# Substitutions in a minibinder against an Acetobacteraceae GTP-binding protein

The binder, a 75-residue miniprotein, covered a largely helical surface on a GTP-binding protein from Acetobacteraceae, with a nonpolar centre bordered by arginines and other polar residues. All structures and outcomes here came from computational prediction, and none was measured in an assay.

Target sequence: MKIKLIRAATMRAALTEAHRLMGPDALILESRKVGVGIEISVAVDPEETLDHREQWHEALAFHRVPADLAGRLRRVPPDRAVADTFRFGAVDFNRPLLLVGPPGAGKTMTTVKLATRLVLDGIRPTVINADQNRAGASAQLAALCRILRADFIDTATHEAGGSRARRRRPTSATLIDLPGMDPFDDQEMTTLRHMIDQVQGVAALVMPAGLDAQDSAEMAERFHAAGATMLIPTRLDLTRRLGGMVAAAAAAPLVFSHAGTSGRITEALEPMTPQFLARRLLDHNRPAGHAHAA

Starting binder sequence: MTFIIRNPEYVEELAEALPDYVTYERSDDGRAALAISDDTPENVAFVLSAIELYLEVRGLDGREGSRVEVRDRPS

Co-folded model of the target and the binder:
Amino acid sequence: MKIKLIRAATMRAALTEAHRLMGPDALILESRKVGVGIEISVAVDPEETLDHREQWHEALAFHRVPADLAGRLRRVPPDRAVADTFRFGAVDFNRPLLLVGPPGAGKTMTTVKLATRLVLDGIRPTVINADQNRAGASAQLAALCRILRADFIDTATHEAGGSRARRRRPTSATLIDLPGMDPFDDQEMTTLRHMIDQVQGVAALVMPAGLDAQDSAEMAERFHAAGATMLIPTRLDLTRRLGGMVAAAAAAPLVFSHAGTSGRITEALEPMTPQFLARRLLDHNRPAGHAHAA
Amino acid sequence: MTFIIRNPEYVEELAEALPDYVTYERSDDGRAALAISDDTPENVAFVLSAIELYLEVRGLDGREGSRVEVRDRPS
Repeated sequence: MKIKLIRAATMRAALTEAHRLMGPDALILESRKVGVGIEISVAVDPEETLDHREQWHEALAFHRVPADLAGRLRRVPPDRAVADTFRFGAVDFNRPLLLVGPPGAGKTMTTVKLATRLVLDGIRPTVINADQNRAGASAQLAALCRILRADFIDTATHEAGGSRARRRRPTSATLIDLPGMDPFDDQEMTTLRHMIDQVQGVAALVMPAGLDAQDSAEMAERFHAAGATMLIPTRLDLTRRLGGMVAAAAAAPLVFSHAGTSGRITEALEPMTPQFLARRLLDHNRPAGHAHAA
Repeated sequence: MTFIIRNPEYVEELAEALPDYVTYERSDDGRAALAISDDTPENVAFVLSAIELYLEVRGLDGREGSRVEVRDRPS
């Protein structure tokens, strides 16, 4: 424990100086008047602060966070690091939401979970299936929409192209489930850009959280260049190393909105907040004794 | 496979929402059931998940009369 005496004209000035010299974790032990001013004794426990920093650095290494990103993140405590480095926000349902991403990312499940939350909140969604050549999967999505009492539009035929204007309800949400797309196919990315522009929508990138960090970063850059602005990582329940997920969020200005933490249709998406993300990075399923092994 | 749900109103509505390989049946004792004709593991898992969703959004997931029972087809 380090103890320091600080003198200032006012308590406010003394506290400001304490935080400047010793950091925000400085503890006031005692205060007294000295002449016309104040003297405080201030302490910080460097062993406790170092232990938490070591835990954070170990977590970043466990997750295989890329070295330059890890270097940025470990300069401050976890909650502050993620809040400063990444973007978080809610989906704006006043615009059509397009769910985009690679094949097998969980876009359809994410669409249904978002639609379910809207229904439970008293908002009737319109679900548009824009996936070509998915007739069997289209029947399943249509059935779930009937269960939700959501409006369903199937544009699985490539010539149907655009969604028609839906003017029956003044307040509704529109969700567009797109086919899985290869982010490294320039023609598919051009098509995606045109679809986003055509509907004047918001595109959320749905991607597995457990992909390689470099692959994740490149994928995020490609989908962002095509117009994606939001990020919904999935399969966090099946993923131990989250380096790919955070590399994607750092590589492009994508906004975290939700996280997919369950394959069960009735389990809601988790809101992605700085607190949720920091907790998930720290809680990497290591026993307390192994938390000190670096 | 056949499901038994004690509330016939819900089973019939549910059968109408589900894919065409699911049909509404009424057993000899008057209970309503869903029958899955193309009962691959994928289709059975989908139907079970869809039933769970139906019960949740209707506020029925805690009610005794909404219980689901899965049975193999009798020989």

The binder's second helix supplied most of the interface. Its Phe46 lay against target Gln140, Ala143 and Leu144, its Leu53 against Thr116, Ile147, Leu148 and Ile265, and its Glu52 formed a salt bridge with Arg264. Each candidate carried three binder substitutions and was compared with the working design, the best sequence up to that point.

## 1. Positions 3, 23 and 61

Phenylalanine 3 to leucine, threonine 23 to serine and aspartate 61 to proline left predicted binding unchanged. These strand and loop positions made no lasting contact with the target before or after, and the starting sequence remained the working design.

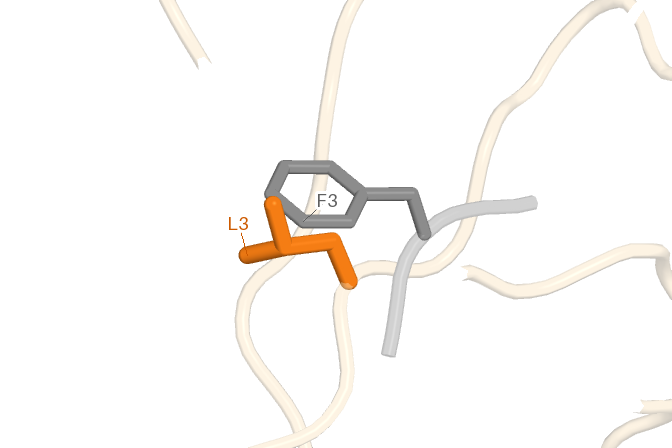
Phenylalanine 3 to leucine, with no target residue near enough to draw; close-ups show old side chains in gray, new ones in orange and target residues in blue. The close-ups each come from a single predicted structure, whose polar contacts are dashed; the text counts only contacts that most of the models share.

## 2. Positions 17, 46 and 49

With alanine 17 to valine, phenylalanine 46 to threonine and serine 49 to tryptophan, predicted affinity fell sharply. Binder Thr46 hydrogen-bonded to target Gln140 but no longer covered Ala143 and Leu144. Trp49 reached target Met109, Gln140, Leu144 and Ile265, and Val17 added Ile147. These gains may not have repaid the loss of the ring, and the candidate was discarded.

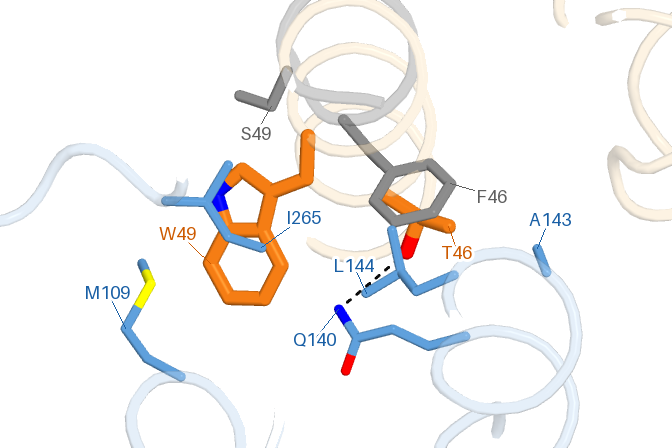
Phenylalanine 46 to threonine and serine 49 to tryptophan, with target Met109, Gln140, Ala143, Leu144 and Ile265.

## 3. Positions 12, 25 and 56

Glutamate 12 to arginine, glutamate 25 to glycine and glutamate 56 to tyrosine improved predicted binding. Binder Glu56 had touched only target Thr266, whereas the tyrosine also spanned Thr116 and Leu120, and binder Leu53 gained target Leu144. Positions 12 and 25 stayed off the interface. A ring covering nonpolar surface was a plausible cause, although it was not tested alone. All three substitutions entered the working design.

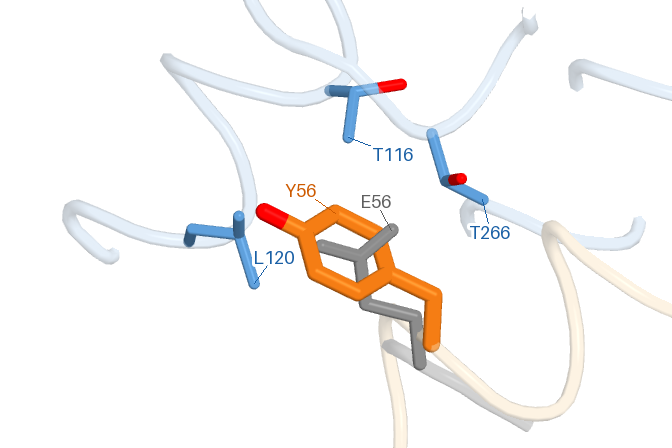
Glutamate 56 to tyrosine, with target Thr116, Leu120 and Thr266.

## 4. Positions 46, 50 and 58

Phenylalanine 46 to methionine, alanine 50 to arginine and arginine 58 to threonine made predicted binding much weaker. Binder Met46 lost the ring's contacts, and Thr58 lost the arginine's hydrogen bond to the backbone of target Ile147. Arg50 leaned on Ile147, probably a poor neighbour for a charge. None was kept.

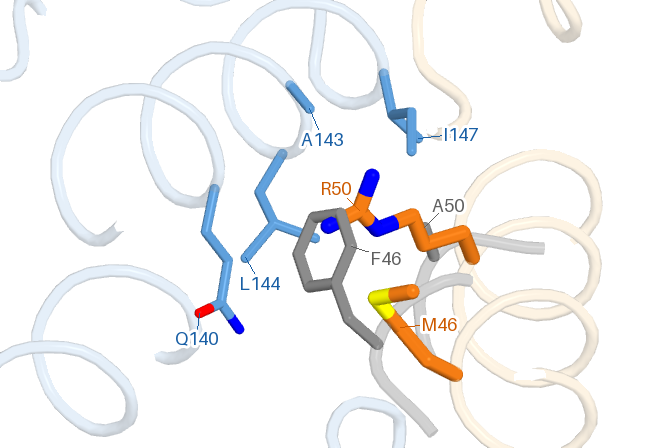
Alanine 50 to arginine and phenylalanine 46 to methionine, with target Gln140, Ala143, Leu144 and Ile147.

## 5. Positions 17, 49 and 56

After alanine 17 to valine, serine 49 to glycine and tyrosine 56 to leucine, predicted binding was unchanged. Binder Val17 kept its backbone hydrogen bond to target Arg146 and nestled against Arg146 and Ile147. Leu56 retained only target Thr266, while Gly49, like serine, grazed Ile265. Either gain and loss cancelled or the ring mattered little. The working design stood.

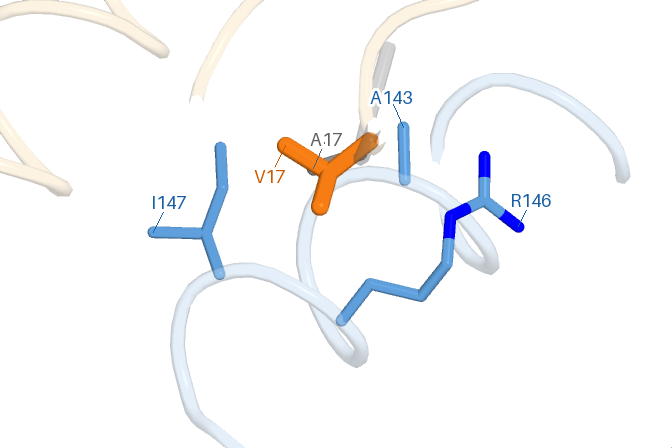
Alanine 17 to valine, with target Ala143, Arg146 and Ile147.

## 6. Positions 17, 49 and 54

Alanine 17 to glycine, serine 49 to glycine and tyrosine 54 to leucine were predicted to impair binding severely. Binder Gly17 lost the hydrogen bond to target Arg146, and Pro19 and Phe46 left target Ala143, although Leu54 still met Ile147. Glycine at 49 had just been tolerated, but adding another may have loosened the helices. The set was dropped.

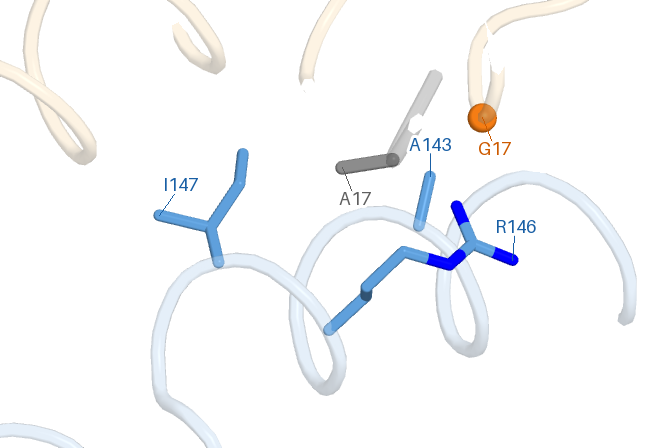
Alanine 17 to glycine, with target Ala143, Arg146 and Ile147.

## 7. Positions 14, 17 and 53

Leucine 14 to glutamine, alanine 17 to isoleucine and leucine 53 to valine greatly reduced predicted binding. The shorter binder Val53 held target Ile147 and Ile265 but gave up Thr116, Leu144 and Leu148, probably underfilling the nonpolar centre. Gln14 lost a faint contact with target Ile147, which Ile17 now touched. Nothing was carried forward.

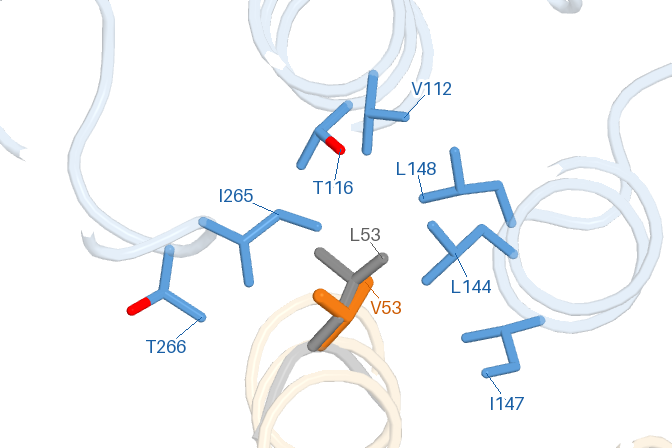
Leucine 53 to valine, with target Thr116, Leu144, Ile147, Leu148 and Ile265.

## 8. Positions 8, 27 and 63

Proline 8 to glutamate, serine 27 to alanine and arginine 63 to threonine had no clear effect on predicted affinity. Neither the old nor the new side chains engaged the target, and the working design was retained.

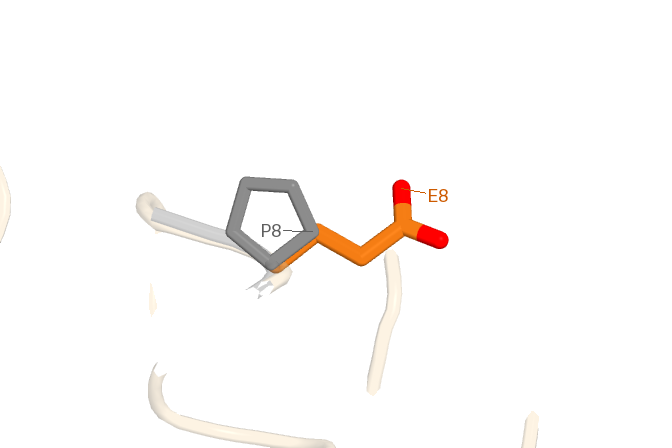
Proline 8 to glutamate, with no target residue within drawing range.

## 9. Positions 14, 18 and 53

With leucine 14 to lysine, leucine 18 to asparagine and leucine 53 to phenylalanine, predicted binding was far weaker. Binder Phe53 kept the leucine's partners and added target Val112, and Asn18 made a backbone hydrogen bond to Arg146, so the contacts did not explain the result. Replacing two leucines with polar residues may have disturbed the binder's own packing. The candidate was set aside.

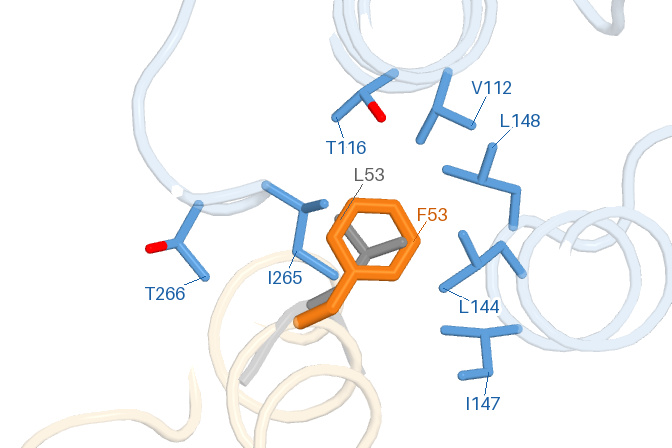
Leucine 53 to phenylalanine, with target Val112, Thr116, Leu144, Ile147, Leu148 and Ile265.

## 10. Positions 4, 55 and 65

With isoleucine 4 to valine, leucine 55 to phenylalanine and glycine 65 to aspartate, predicted affinity rose. None touched the target, but binder Val57 gained contact with target Leu120. A small shift of the second helix might have been responsible, though no single substitution could be credited. This candidate became the working design.

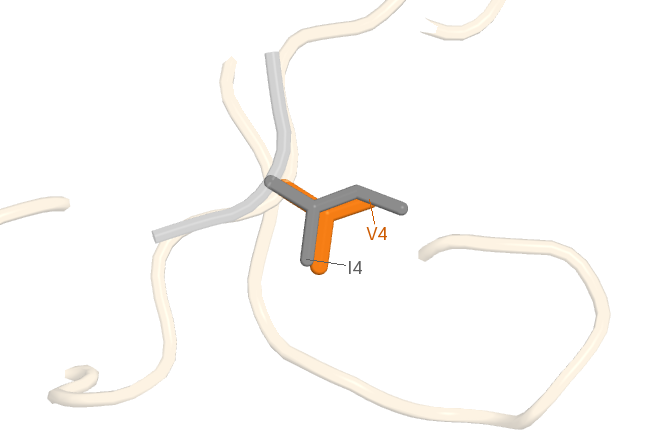
Isoleucine 4 to valine, with no target residue close enough to appear.

## 11. Positions 46, 57 and 58

Phenylalanine 46 to leucine, valine 57 to isoleucine and arginine 58 to valine strongly reduced predicted binding. Binder Leu46 lost target Ala143, Ile57 kept Leu148 but lost Leu120, and Val58 made no hydrogen bond to Ile147. Coverage thus thinned at both ends of the helix, and none was adopted.

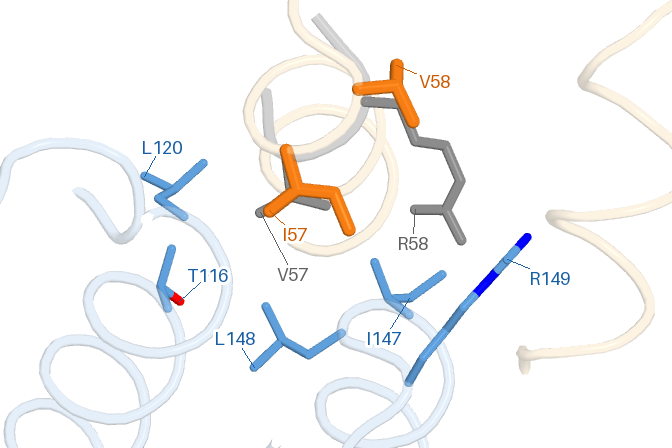
Valine 57 to isoleucine and arginine 58 to valine, with target Leu120, Ile147, Leu148 and Arg149.

## 12. Positions 13, 54 and 58

Glutamate 13 to aspartate, tyrosine 54 to valine and arginine 58 to glutamine were predicted to impair binding greatly. Binder Asp13 and Gln58 fell out of contact, while the smaller Val54 still touched target Ile147. Binder Pro19 and Phe46 also left target Ala143, and Val57 left Leu120, suggesting altered seating. The working design stayed.

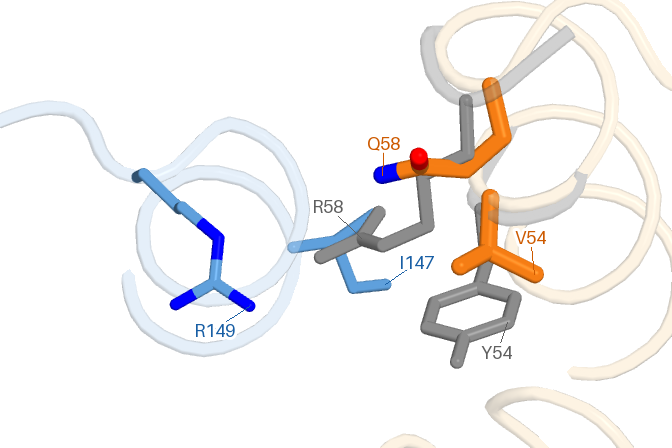
Tyrosine 54 to valine and arginine 58 to glutamine, with target Ile147 and Arg149.

## 13. Positions 18, 56 and 58

Leucine 18 to methionine, tyrosine 56 to phenylalanine and arginine 58 to phenylalanine left predicted binding about level. Binder Met18 remained peripheral, and Phe56 kept the tyrosine's partners, suggesting a dispensable hydroxyl. Phe58 lost the hydrogen bond but rested against target Arg149, replacing a like-charge pairing with packing that may have compensated. They were not retained.

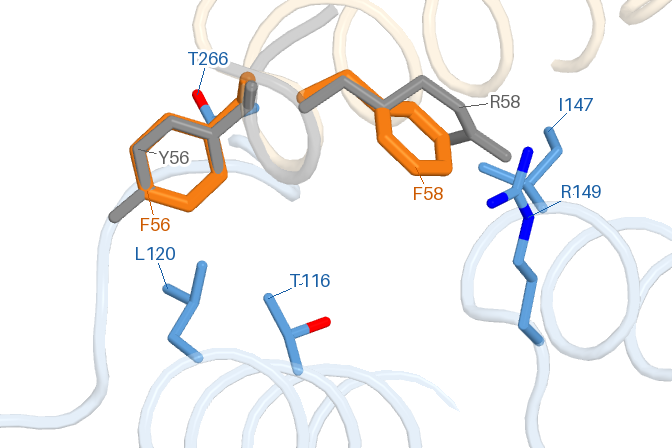
Tyrosine 56 to phenylalanine and arginine 58 to phenylalanine, with target Thr116, Leu120, Ile147, Arg149 and Thr266.

## 14. Positions 13, 57 and 73

After glutamate 13 to arginine, valine 57 to isoleucine and arginine 73 to glutamate, predicted affinity held steady. Binder Ile57 touched target Val119 as well as Leu120 and Leu148, so isoleucine alone probably did not explain candidate 11. Arg13 gave up only a marginal contact with target Arg149, and position 73 made none. The working design was kept.

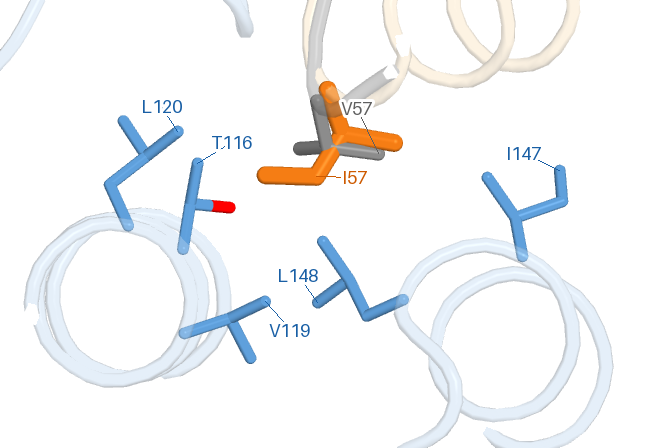
Valine 57 to isoleucine, with target Val119, Leu120 and Leu148.

## 15. Positions 14, 17 and 50

Leucine 14 to phenylalanine, alanine 17 to isoleucine and alanine 50 to serine made predicted binding weaker. Binder Ile17 pressed against target Arg146 and Ile147, Phe14 made no contact, and Ser50 stayed marginal. Binder Pro19 and Phe46 lost target Ala143, perhaps because added bulk displaced the first helix. The candidate was not taken up.

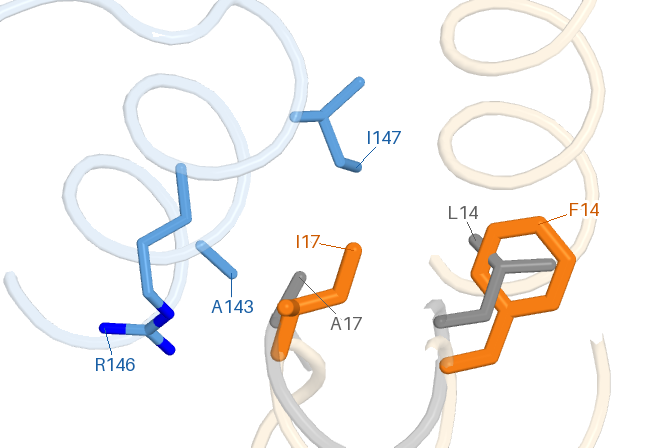
Alanine 17 to isoleucine and leucine 14 to phenylalanine, with target Ala143, Arg146 and Ile147.

## 16. Positions 46, 50 and 54

With phenylalanine 46 to histidine, alanine 50 to lysine and tyrosine 54 to arginine, predicted affinity fell steeply. The binder could not be placed reliably, so its new contacts were unknown. Polar and charged groups probably suited the surface around target Leu144 and Ile147 poorly. None was kept.

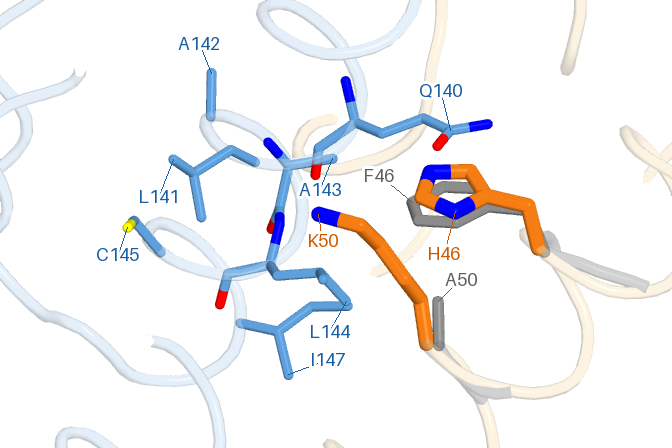
Phenylalanine 46 to histidine and alanine 50 to lysine, overlaid on the earlier design's pose, with target Gln140, Ala143, Leu144 and Ile147.

## The resulting design and the target's preferences

Candidate 10 was best overall, with stronger predicted binding than the start and a confidently modelled interface. It combined Arg12, Gly25 and Tyr56 with Val4, Phe55 and Asp65.

Final binder sequence: MTFVIRNPEYVRELAEALPDYVTYGRSDDGRAALAISDDTPENVAFVLSAIELYFYVRGLDGREDSRVEVRDRPS

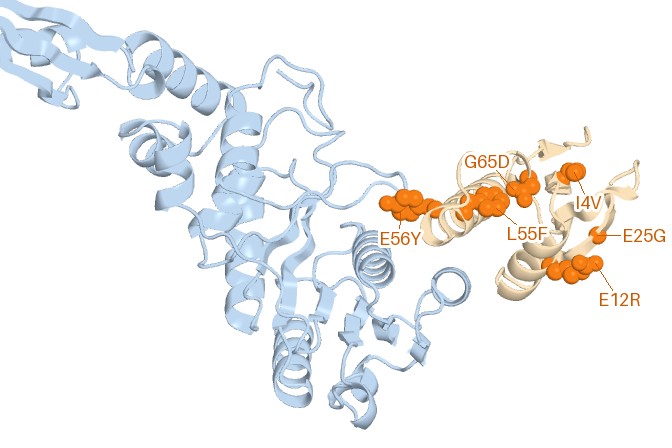
The final complex, with the target in pale blue, the binder in pale orange and side chains differing from the start as orange spheres.

With no substitution tested alone, the preferences remained inferences. The predictions favored a nonpolar helical face: binder Phe46 over target Gln140, Ala143 and Leu144, Leu53 in the centre, and Tyr54 against Ile147. Toward target Leu120, they favored a ring at binder position 56, though leucine was tolerated, and valine or isoleucine at 57.

At the rim, they favored binder alanine or valine at 17, hydrogen-bonded through the backbone to target Arg146, and arginine or phenylalanine at 58. Binder Glu52, never varied, kept its salt bridge to target Arg264. The predictions argued against replacing binder Leu14, Phe46, Ala50, Leu53 or Tyr54, against threonine, valine or glutamine at 58, and against polar or charged side chains facing the target's nonpolar centre.